The target is ribonuclease P protein component 4 from Saccharolobus islandicus, a subunit of the enzyme that trims the 5′ ends of precursor tRNAs.

Target sequence: MRIKNKIKKRIIELIELAYITARKGDLELAREYIKLAEMYSRKGRIKIPLKYKRMFCRKCYTPLITGVTERRRIRSKILIRTCLICNWQRRYVLSRNKGSNKEN

The binder is a nanobody, and its starting sequence is: QVQLVESGGGLVQPGGSLRLSCAASGFTFSSSTMTWVRQAPGKGPEWIAVINKKGYTVRTDSTKGRFTISRDNAKNTLYLQMTSLKPEDTALYYCAKDSGSRSGLDYRGPGTQVTVSS

This is the structural model for those sequences.
């Protein structure tokens, strides 16, 4: 396994651990795991897969757990995800999904 | 200076109720996301409930809907209404201000002790 693939696996594991940790009620530790995952991604120039990048708030690093730390609404074929910690929103167009509605 | 001061803790029998208060000063309370956190002996901190500036609330599943967070912006006060208390709810309860950023919780109070014992 190449060194970049090992680092990418560690990034994914940290994001998954952050989600589990937040569900158990330790939100501060969960946010630290996201911070560490982002640091590895930045320093290693390794893109976080989109599936995992959508698992946390980019503004405050809160793992996004529907009905707990995030709210989802659908309006006119647009999915609106709101981080309930910092109120940052992301919008996704549902009819043409991937790549067409990049996050800001 | 930011100050958060909790009150309303104490000794209570199982099944009882308590209302915790957190008096806030030194920042714009009405614009801040506020959190109740508890820490039991030998455990890490546990987030219980959050209320944001728009009044949306979320609660951790572990309390099974028994605790309700609220705020009174006119009094700069955060509340936690606790009902059907159990021995496992025994902990130091503190309020915290969320930075709304990657810095996480930036201020917390000293806490108020809740002890549930028969």
């Amino acid at each position: 396994m190449r060194i970049k693939n090992k680092i990418k696996k560690r990034i994914i594991e940290l994001i998954e651990l952050a989600y589990i940790t937040a569900r158990k009620g330790d939100l501060e530790l969960a946010r630290e795991y996201i911070k560490l995952a982002e640091m590895y991604s930045r320093k290693g120039r390794i893109k976080i897969p989109l599936k995992y990048k959508r698992m946390f708030c980019r503004k405050c690093y809160t793992p996004l757990i529907t009905g707990v730390t995030e709210r989802r609404r659908i309006r006119s074929k647009i999915l609106i995800r709101t981080c309930l910690i910092c109120n940052w929103q992301r919008r996704y167009v549902l009819s043409r999904n991937k790549g067409s509605n990049k996050e800001n | 200076q930011v100050q958060l001061v909790e009150s309303g803790g104490g000794l209570v029998q199982p099944g009882g109720s308590l209302r915790l208060s957190c008096a806030a000063s030194g920042f714009t309370f009405s614009s801040s996301t506020m959190t109740w956190v508890r820490q039991a002996p030998g455990k890490g901190p546990e987030w219980i409930a959050v209320i944001n500036k728009k009044g949306y609330t979320v609660r951790t599943d572990s309390t099974k809907g028994r605790f309700t967070i609220s705020r009174d912006n006119a009094k700069n006060t955060l509340y936690l209404q606790m009902t059907s208390l159990k021995p496992e709810d025994t902990a130091l309860y503190y309020c915290a201000k969320d930075s709304g950023s990657r810095s996480g919780l930036d201020y917390r109070g000293p806490g108020t002790q809740v002890t549930v014992s028969s």

The site on the target spans a largely helical stretch from Arg23 to Lys35, loops at Arg58–Tyr61, Gly67–Thr69 and Leu84–Cys86, and the strand residues Arg71, Arg73 and Asn87. Below, target residues are marked as such, and all others belong to the nanobody. Numbering is sequential along each chain and follows no antibody scheme.

All structures, and all effects of substitutions on binding, are computed rather than measured. Each variant is compared with its parent, the best design so far, and its substitutions carry forward only if it becomes the new parent.

## Variant 1

What do Asp98Phe and Leu105Phe, both in CDR3, do to the design?

They are predicted to be deleterious. In the parent, Asp98 forms a salt bridge with target Arg31, and Leu105 rests against target Glu28. The variant cannot be placed reliably on the target, so the part each new ring plays is unknown.

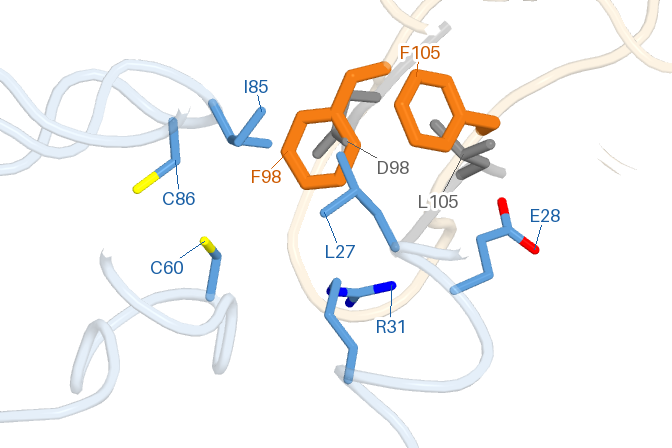
Asp98Phe and Leu105Phe near target Glu28, Arg31 and Ile85, with old side chains gray, new ones orange and target residues blue. Here and below, any dashes link polar atoms that lie close in one sampled model; the text goes by what most predictions agree on, which may be fewer bonds.

## Variant 2

How does Val58Asp fare with Asp98Tyr?

The pair is expected to reduce affinity sharply, and no dependable binding mode emerges. Val58, in CDR2, lies against target Val68 and Leu84. A carboxylate may be costly beside these hydrophobic groups, though the tyrosine could also contribute.

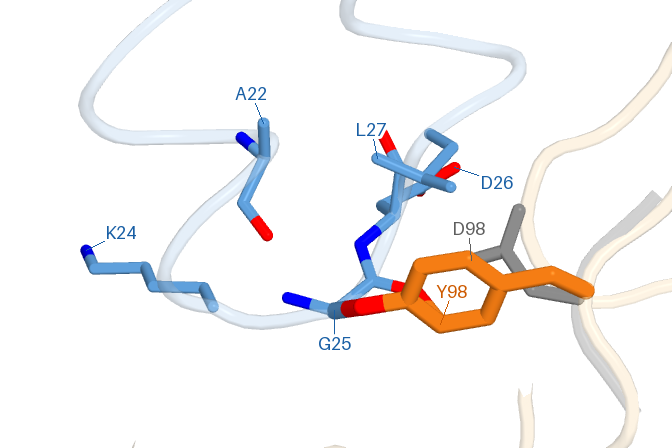
Asp98Tyr near target Lys24, Gly25 and Asp26, with the parent overlaid on the variant's pose.

## Variant 3

What follows from Lys53Arg and Tyr56Arg in CDR2?

The result is predicted to be very damaging. In the parent, Lys53 only grazes target Asn87, while Tyr56 contacts target Leu84 and hydrogen-bonds to target Arg71. Arg56 might be repelled by that arginine, but the modelled complex is too uncertain to show this.

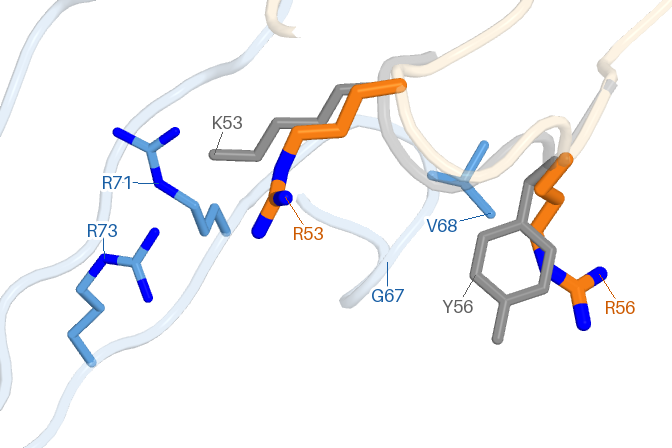
Tyr56Arg and Lys53Arg near target Val68, Arg71 and Arg73, with the parent superimposed on the variant.

## Variant 4

What is the effect of Tyr56Gly with Asp98Leu?

A large drop in affinity is expected. Glycine removes the ring that lies on target Arg71 and Leu84, and leucine cannot form a salt bridge with target Arg31. With no trustworthy pose, the two effects cannot be separated.

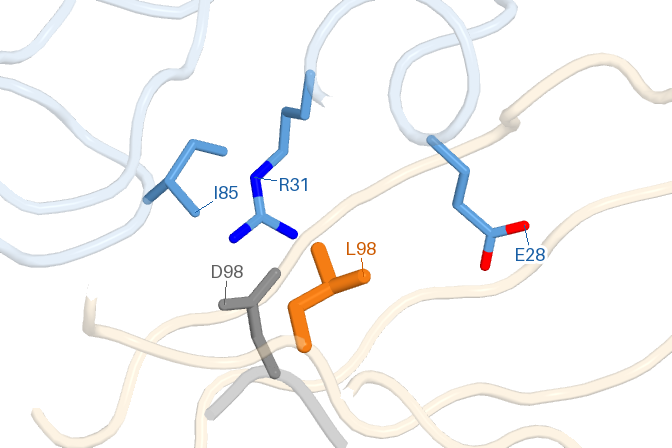
Asp98Leu beside target Glu28, Arg31 and Ile85.

## Variant 5

How do Lys53Tyr and Tyr56Asp compare with the parent?

They are predicted to be strongly deleterious, and the nanobody's placement becomes uncertain. Aspartate complements the charge of target Arg71 but may be too short to replace the tyrosine's packing. The new ring at position 53 could also be responsible.

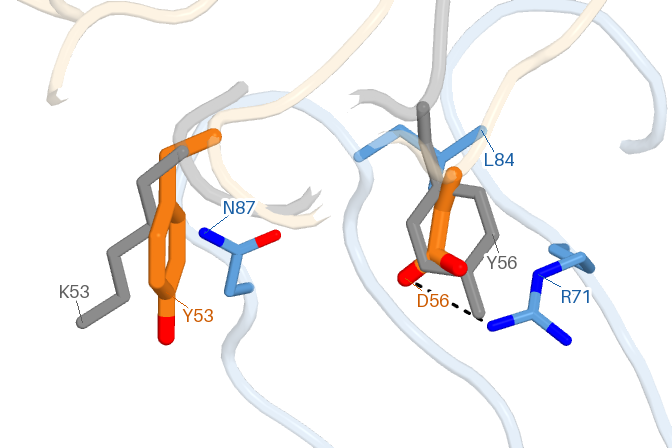
Tyr56Asp and Lys53Tyr with target Arg71, Leu84 and Asn87.

## Variant 6

What happens with Val58Gly and Asp98His?

They are expected to enhance affinity greatly, and this variant becomes the parent. His98 gives up the salt bridge to target Arg31 and settles against target Ile85. Gly58 only brushes the surface that valine covered, but its neighbour Arg59 gains a backbone-to-backbone hydrogen bond with target Gly67, and Val50 reaches target Leu84.

Removing the side chain may let this strand approach more closely, even though Tyr56 loses its hydrogen bond to target Arg71 and its contact with target Leu84. Neither substitution can be credited alone.

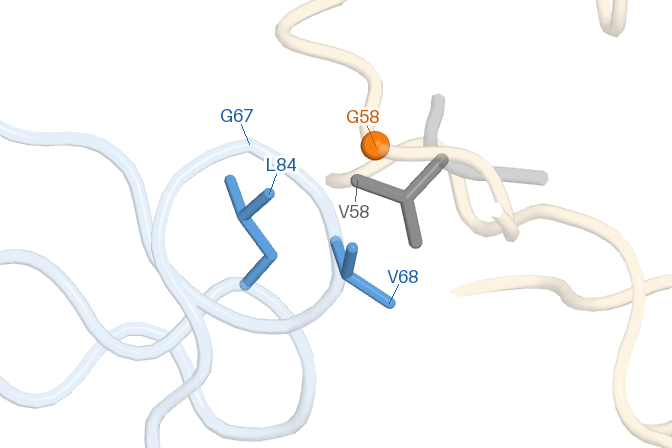
Val58Gly facing target Gly67, Val68 and Leu84.

## Variant 7

What do Thr33Ser in CDR1 and Asp106Leu in CDR3 bring?

The pair is predicted to be slightly beneficial and passes into the new parent. Ser33 hydrogen-bonds to the backbone of target Leu84 and Ile85, where threonine reaches only the latter. Leu106 lies against target Glu28, whereas aspartate has no consistent partner. Arg102 loses a hydrogen bond to the backbone of target Lys59, which may offset part of the gain.

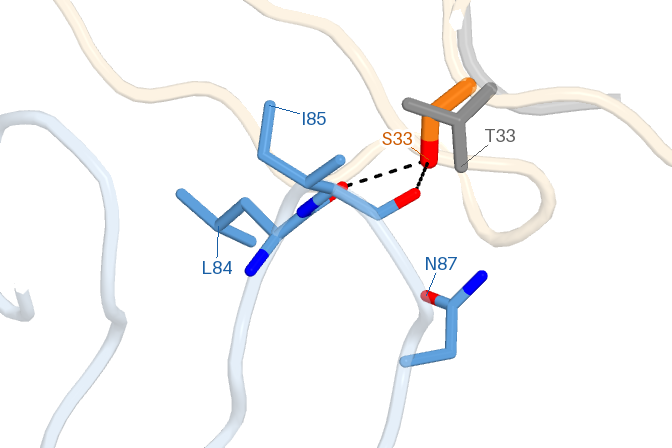
Thr33Ser beside target Leu84, Ile85 and Asn87.

## Variant 8

How does CDR3 respond to Gly100Ser and Ser101Thr?

The change is predicted to be neutral, so the parent stays. Ser100 makes fuller contact with target Cys86 than glycine does. Position 101 keeps its hydrogen bond to target Arg31, which comes from the nanobody backbone and is available to either residue.

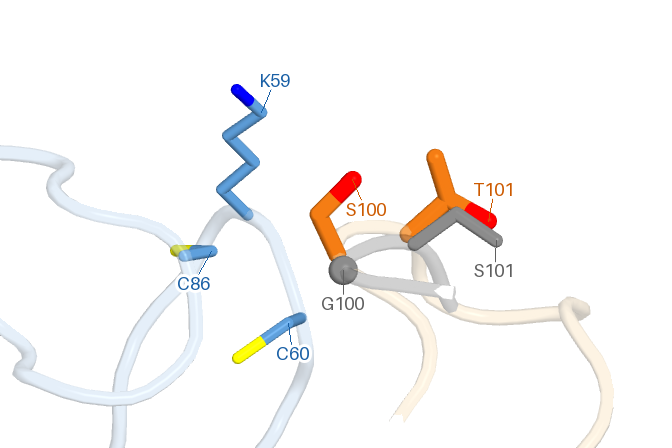
Ser101Thr and Gly100Ser near target Lys59, Cys60 and Cys86.

## Variant 9

What if Gly100Ser comes with Tyr56Ile?

Affinity is expected to stay about the same. Isoleucine keeps the packing against target Arg71 and adds target Leu84, suggesting that this parent needs no aromatic ring there. Ser100, like glycine, only skims the target.

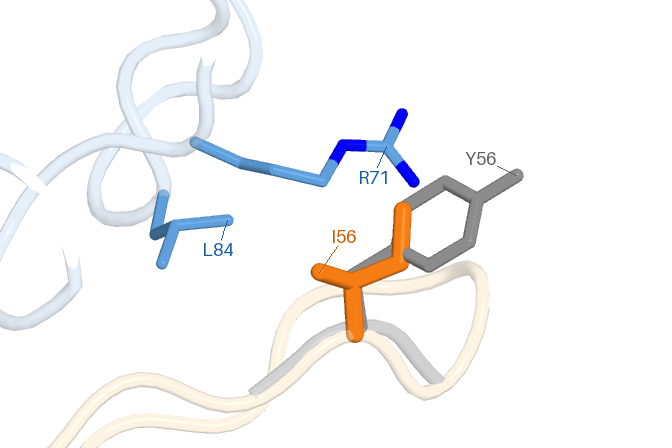
Tyr56Ile against target Arg71 and Leu84.

## Variant 10

And what of Tyr56Ile with Ser101Thr?

This combination is predicted to be tolerated, with no gain. Ile56 again meets target Arg71 and Leu84, and Thr101 keeps the backbone bond to target Arg31. Trp47 picks up target Ile85 and His98 picks up target Cys60, so added contacts need not mean a better design.

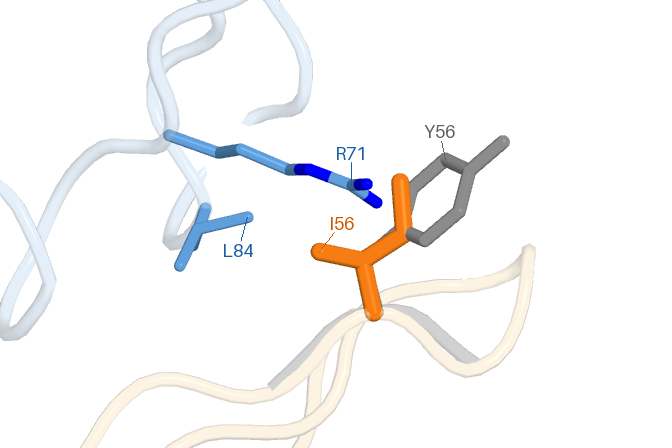
Target Arg71 and Leu84 around Tyr56Ile.

## Variant 11

Where do Tyr56Glu and His98Leu leave the design?

Their net effect is predicted to be neutral. Glu56 still lies along target Arg71 and adds a salt bridge to target Arg73, while Leu98 touches target Arg31 and Ile85. Losses elsewhere may balance this, as Trp47 leaves target Val68 and Lys53 leaves target Asn87.

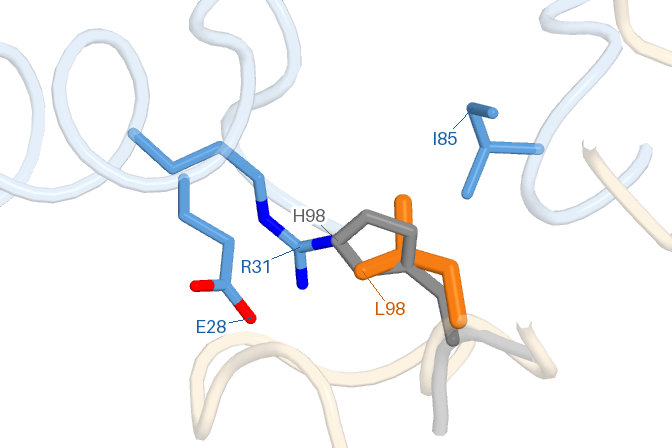
His98Leu among target Glu28, Arg31 and Ile85.

## Variant 12

What comes of Ser31Asp with Ser101Thr?

Little change in affinity is expected. Position 31, in CDR1, makes no lasting contact as either residue, so the new charge has no evident partner. Here Thr101 lacks the backbone bond to target Arg31 and only lightly meets target Lys59 and Cys60.

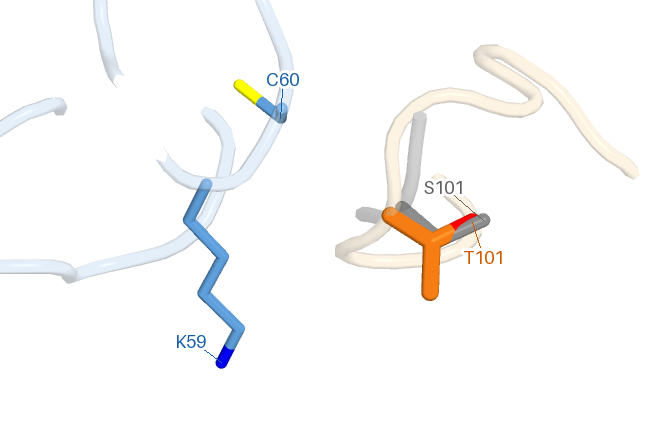
Ser101Thr near target Lys59 and Cys60.

## Variant 13

How does CDR2 take Asn52Lys and Tyr56Trp?

The pair is predicted to be severely damaging. In the parent, Asn52 fits against target Leu84 and hydrogen-bonds to target Asn87, while Tyr56 rests on target Arg71. Larger side chains may crowd this patch, although there is no credible pose to confirm it.

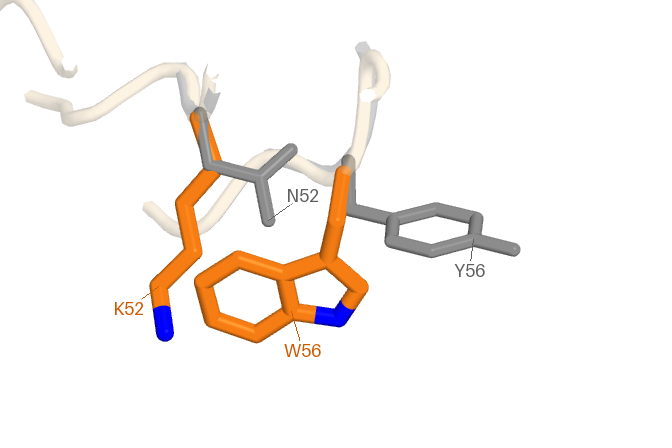
Asn52Lys and Tyr56Trp with the parent overlaid on the variant's pose and no target residue near enough to draw.

## Variant 14

What do Arg59Met and Arg102Trp change?

They are predicted to be tolerated, and the parent is kept. Met59 preserves the backbone pairing with target Gly67. Trp102 lies on target Tyr61 as arginine does, hydrogen-bonds to it, and trades a bond to the backbone of target Arg58 for one to that of target Lys59. Neither position appears to depend on its positive charge.

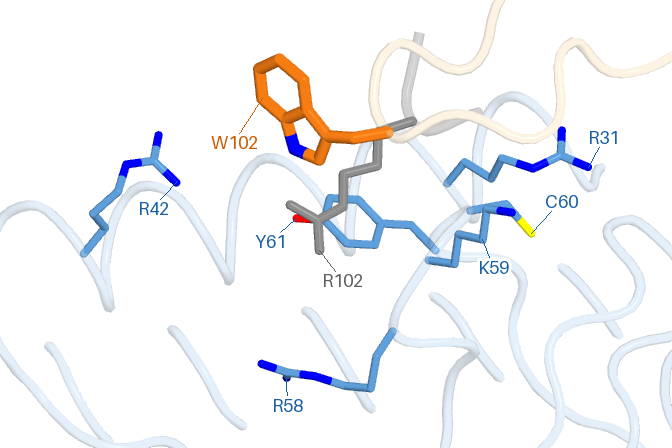
Arg102Trp with target Arg58, Lys59, Cys60 and Tyr61.

## Variant 15

What is the outcome of Gly58Asp with Ser101Thr?

These substitutions are expected to reduce affinity greatly, and the complex is no longer well defined. Ser101Thr is tolerated in other pairings, so aspartate is the likelier cause. As in variant 2, it would put a charge beside hydrophobic target Val68 and Leu84.

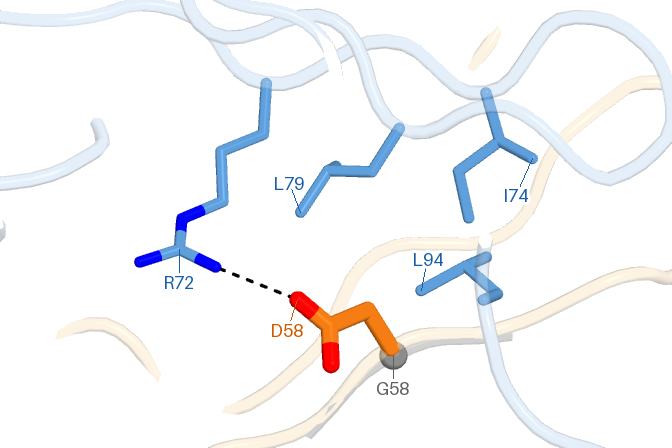
Gly58Asp near target Arg72, Ile74 and Leu79, with the parent superimposed on the variant.

## Variant 16

How does Ser101Thr fare alongside Leu105Arg?

The pair is predicted to be advantageous, and this variant becomes the parent. Thr101 keeps the backbone bond to target Arg31, and position 105 has no stable contact before or after, so the contacts do not explain the gain. The neutral variants containing Ser101Thr suggest that Arg105 matters, alone or together with threonine.

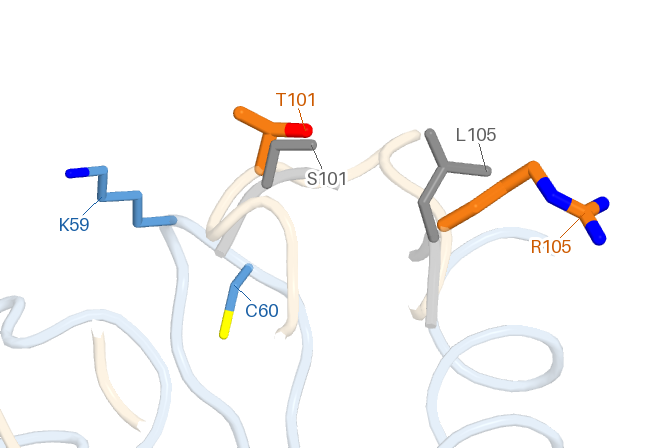
Ser101Thr and Leu105Arg, with target Lys59 and Cys60.

## Variant 17

What results from His98Leu and Leu106Glu?

Affinity is expected to fall. In this parent His98 hydrogen-bonds to target Glu28, which leucine cannot do, though it packs against target Leu27 and Ile85. Glu106 brings a negative charge close to the same glutamate, and Arg102 loses backbone bonds to target Arg31 and Lys35. Lost bonds and repulsion plausibly act together.

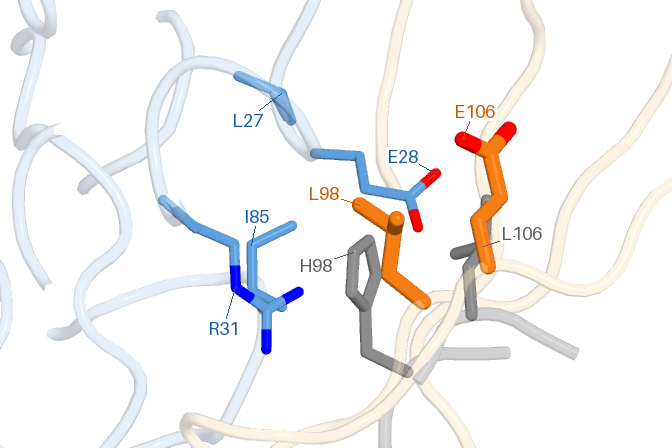
His98Leu and Leu106Glu beside target Leu27, Glu28, Arg31 and Ile85.

## Variant 18

What about Tyr56Glu with Leu106Asp?

Together they are predicted to be neutral. Asp106 also sits near the like charge of target Glu28, but it forms a salt bridge with target Arg31. Glu56 pairs with target Arg71 and Arg73, and Arg108 with target Glu28. These bridges may compensate for the repulsion and for the loss of the backbone bonds from Thr101 and Arg102 to target Arg31.

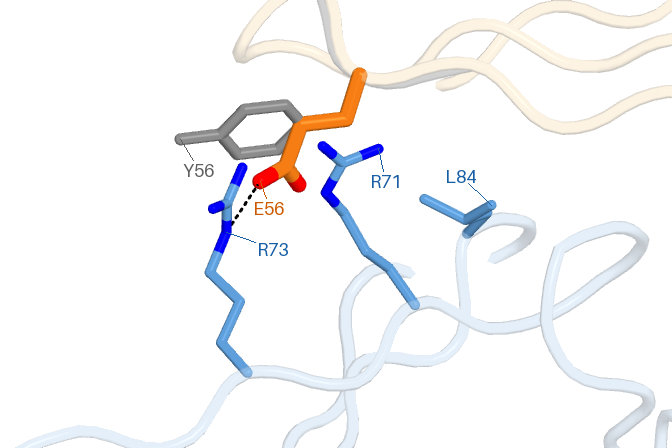
Tyr56Glu with target Arg71, Arg73 and Leu84.

## Variant 19

How do Gly100Asn and Thr101Ser affect the design?

They are predicted to be deleterious. Asn100 gains packing against target Cys86 and Ser101 keeps its backbone bond, but Arg102 loses its bond to target Arg31 and Leu106 parts from target Glu28. The larger residue at position 100 may shift the loop, though the return to serine could also matter.

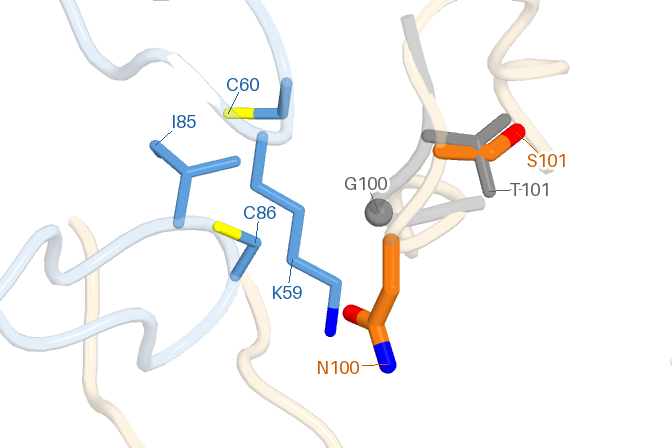
Gly100Asn and Thr101Ser near target Lys59, Cys60, Ile85 and Cys86.

## The resulting design

The best design overall is variant 16, which carries Thr33Ser, Val58Gly, Asp98His, Ser101Thr, Leu105Arg and Asp106Leu. Together these are expected to enhance affinity greatly over the starting nanobody.

Final sequence: QVQLVESGGGLVQPGGSLRLSCAASGFTFSSSSMTWVRQAPGKGPEWIAVINKKGYTGRTDSTKGRFTISRDNAKNTLYLQMTSLKPEDTALYYCAKHSGTRSGRLYRGPGTQVTVSS

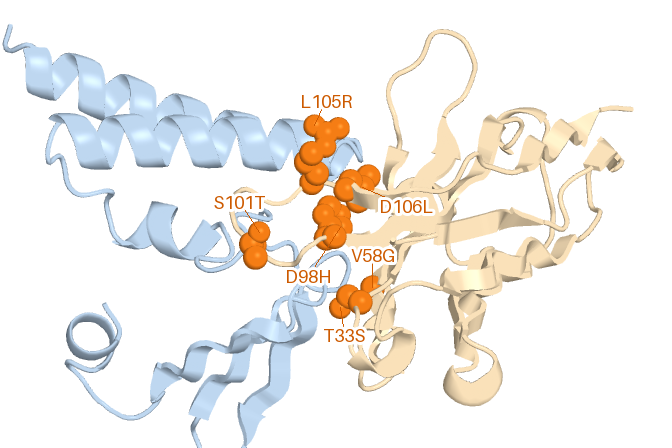
The final complex, with the target pale blue, the nanobody pale orange and the side chains that differ from the start as orange spheres.

## What this target wants

The predictions favor a close fit around target Leu84, Ile85 and Asn87, supplied by small polar Ser33 and Asn52, hydrophobic Val50, and His98, which also bonds to target Glu28. Framework Trp47 covers target Gly25, Leu27 and Val68, and Asp61 pairs with target Arg23. Backbone hydrogen bonds from positions 47, 59, 101 and 102 carry much of the rest, which may be why 59 and 102 accept quite different side chains.

The favored design has glycine at 58, arginine at 105 and leucine at 106, although each arrives with a second substitution. Position 56 accepts tyrosine, isoleucine or glutamate, all able to lie along target Arg71.

The clearest thing to avoid is aspartate at 58. With less certainty, the predictions also disfavor enlarging 52 and 56 together, placing asparagine at 100, and putting an acid at 106 without compensating salt bridges.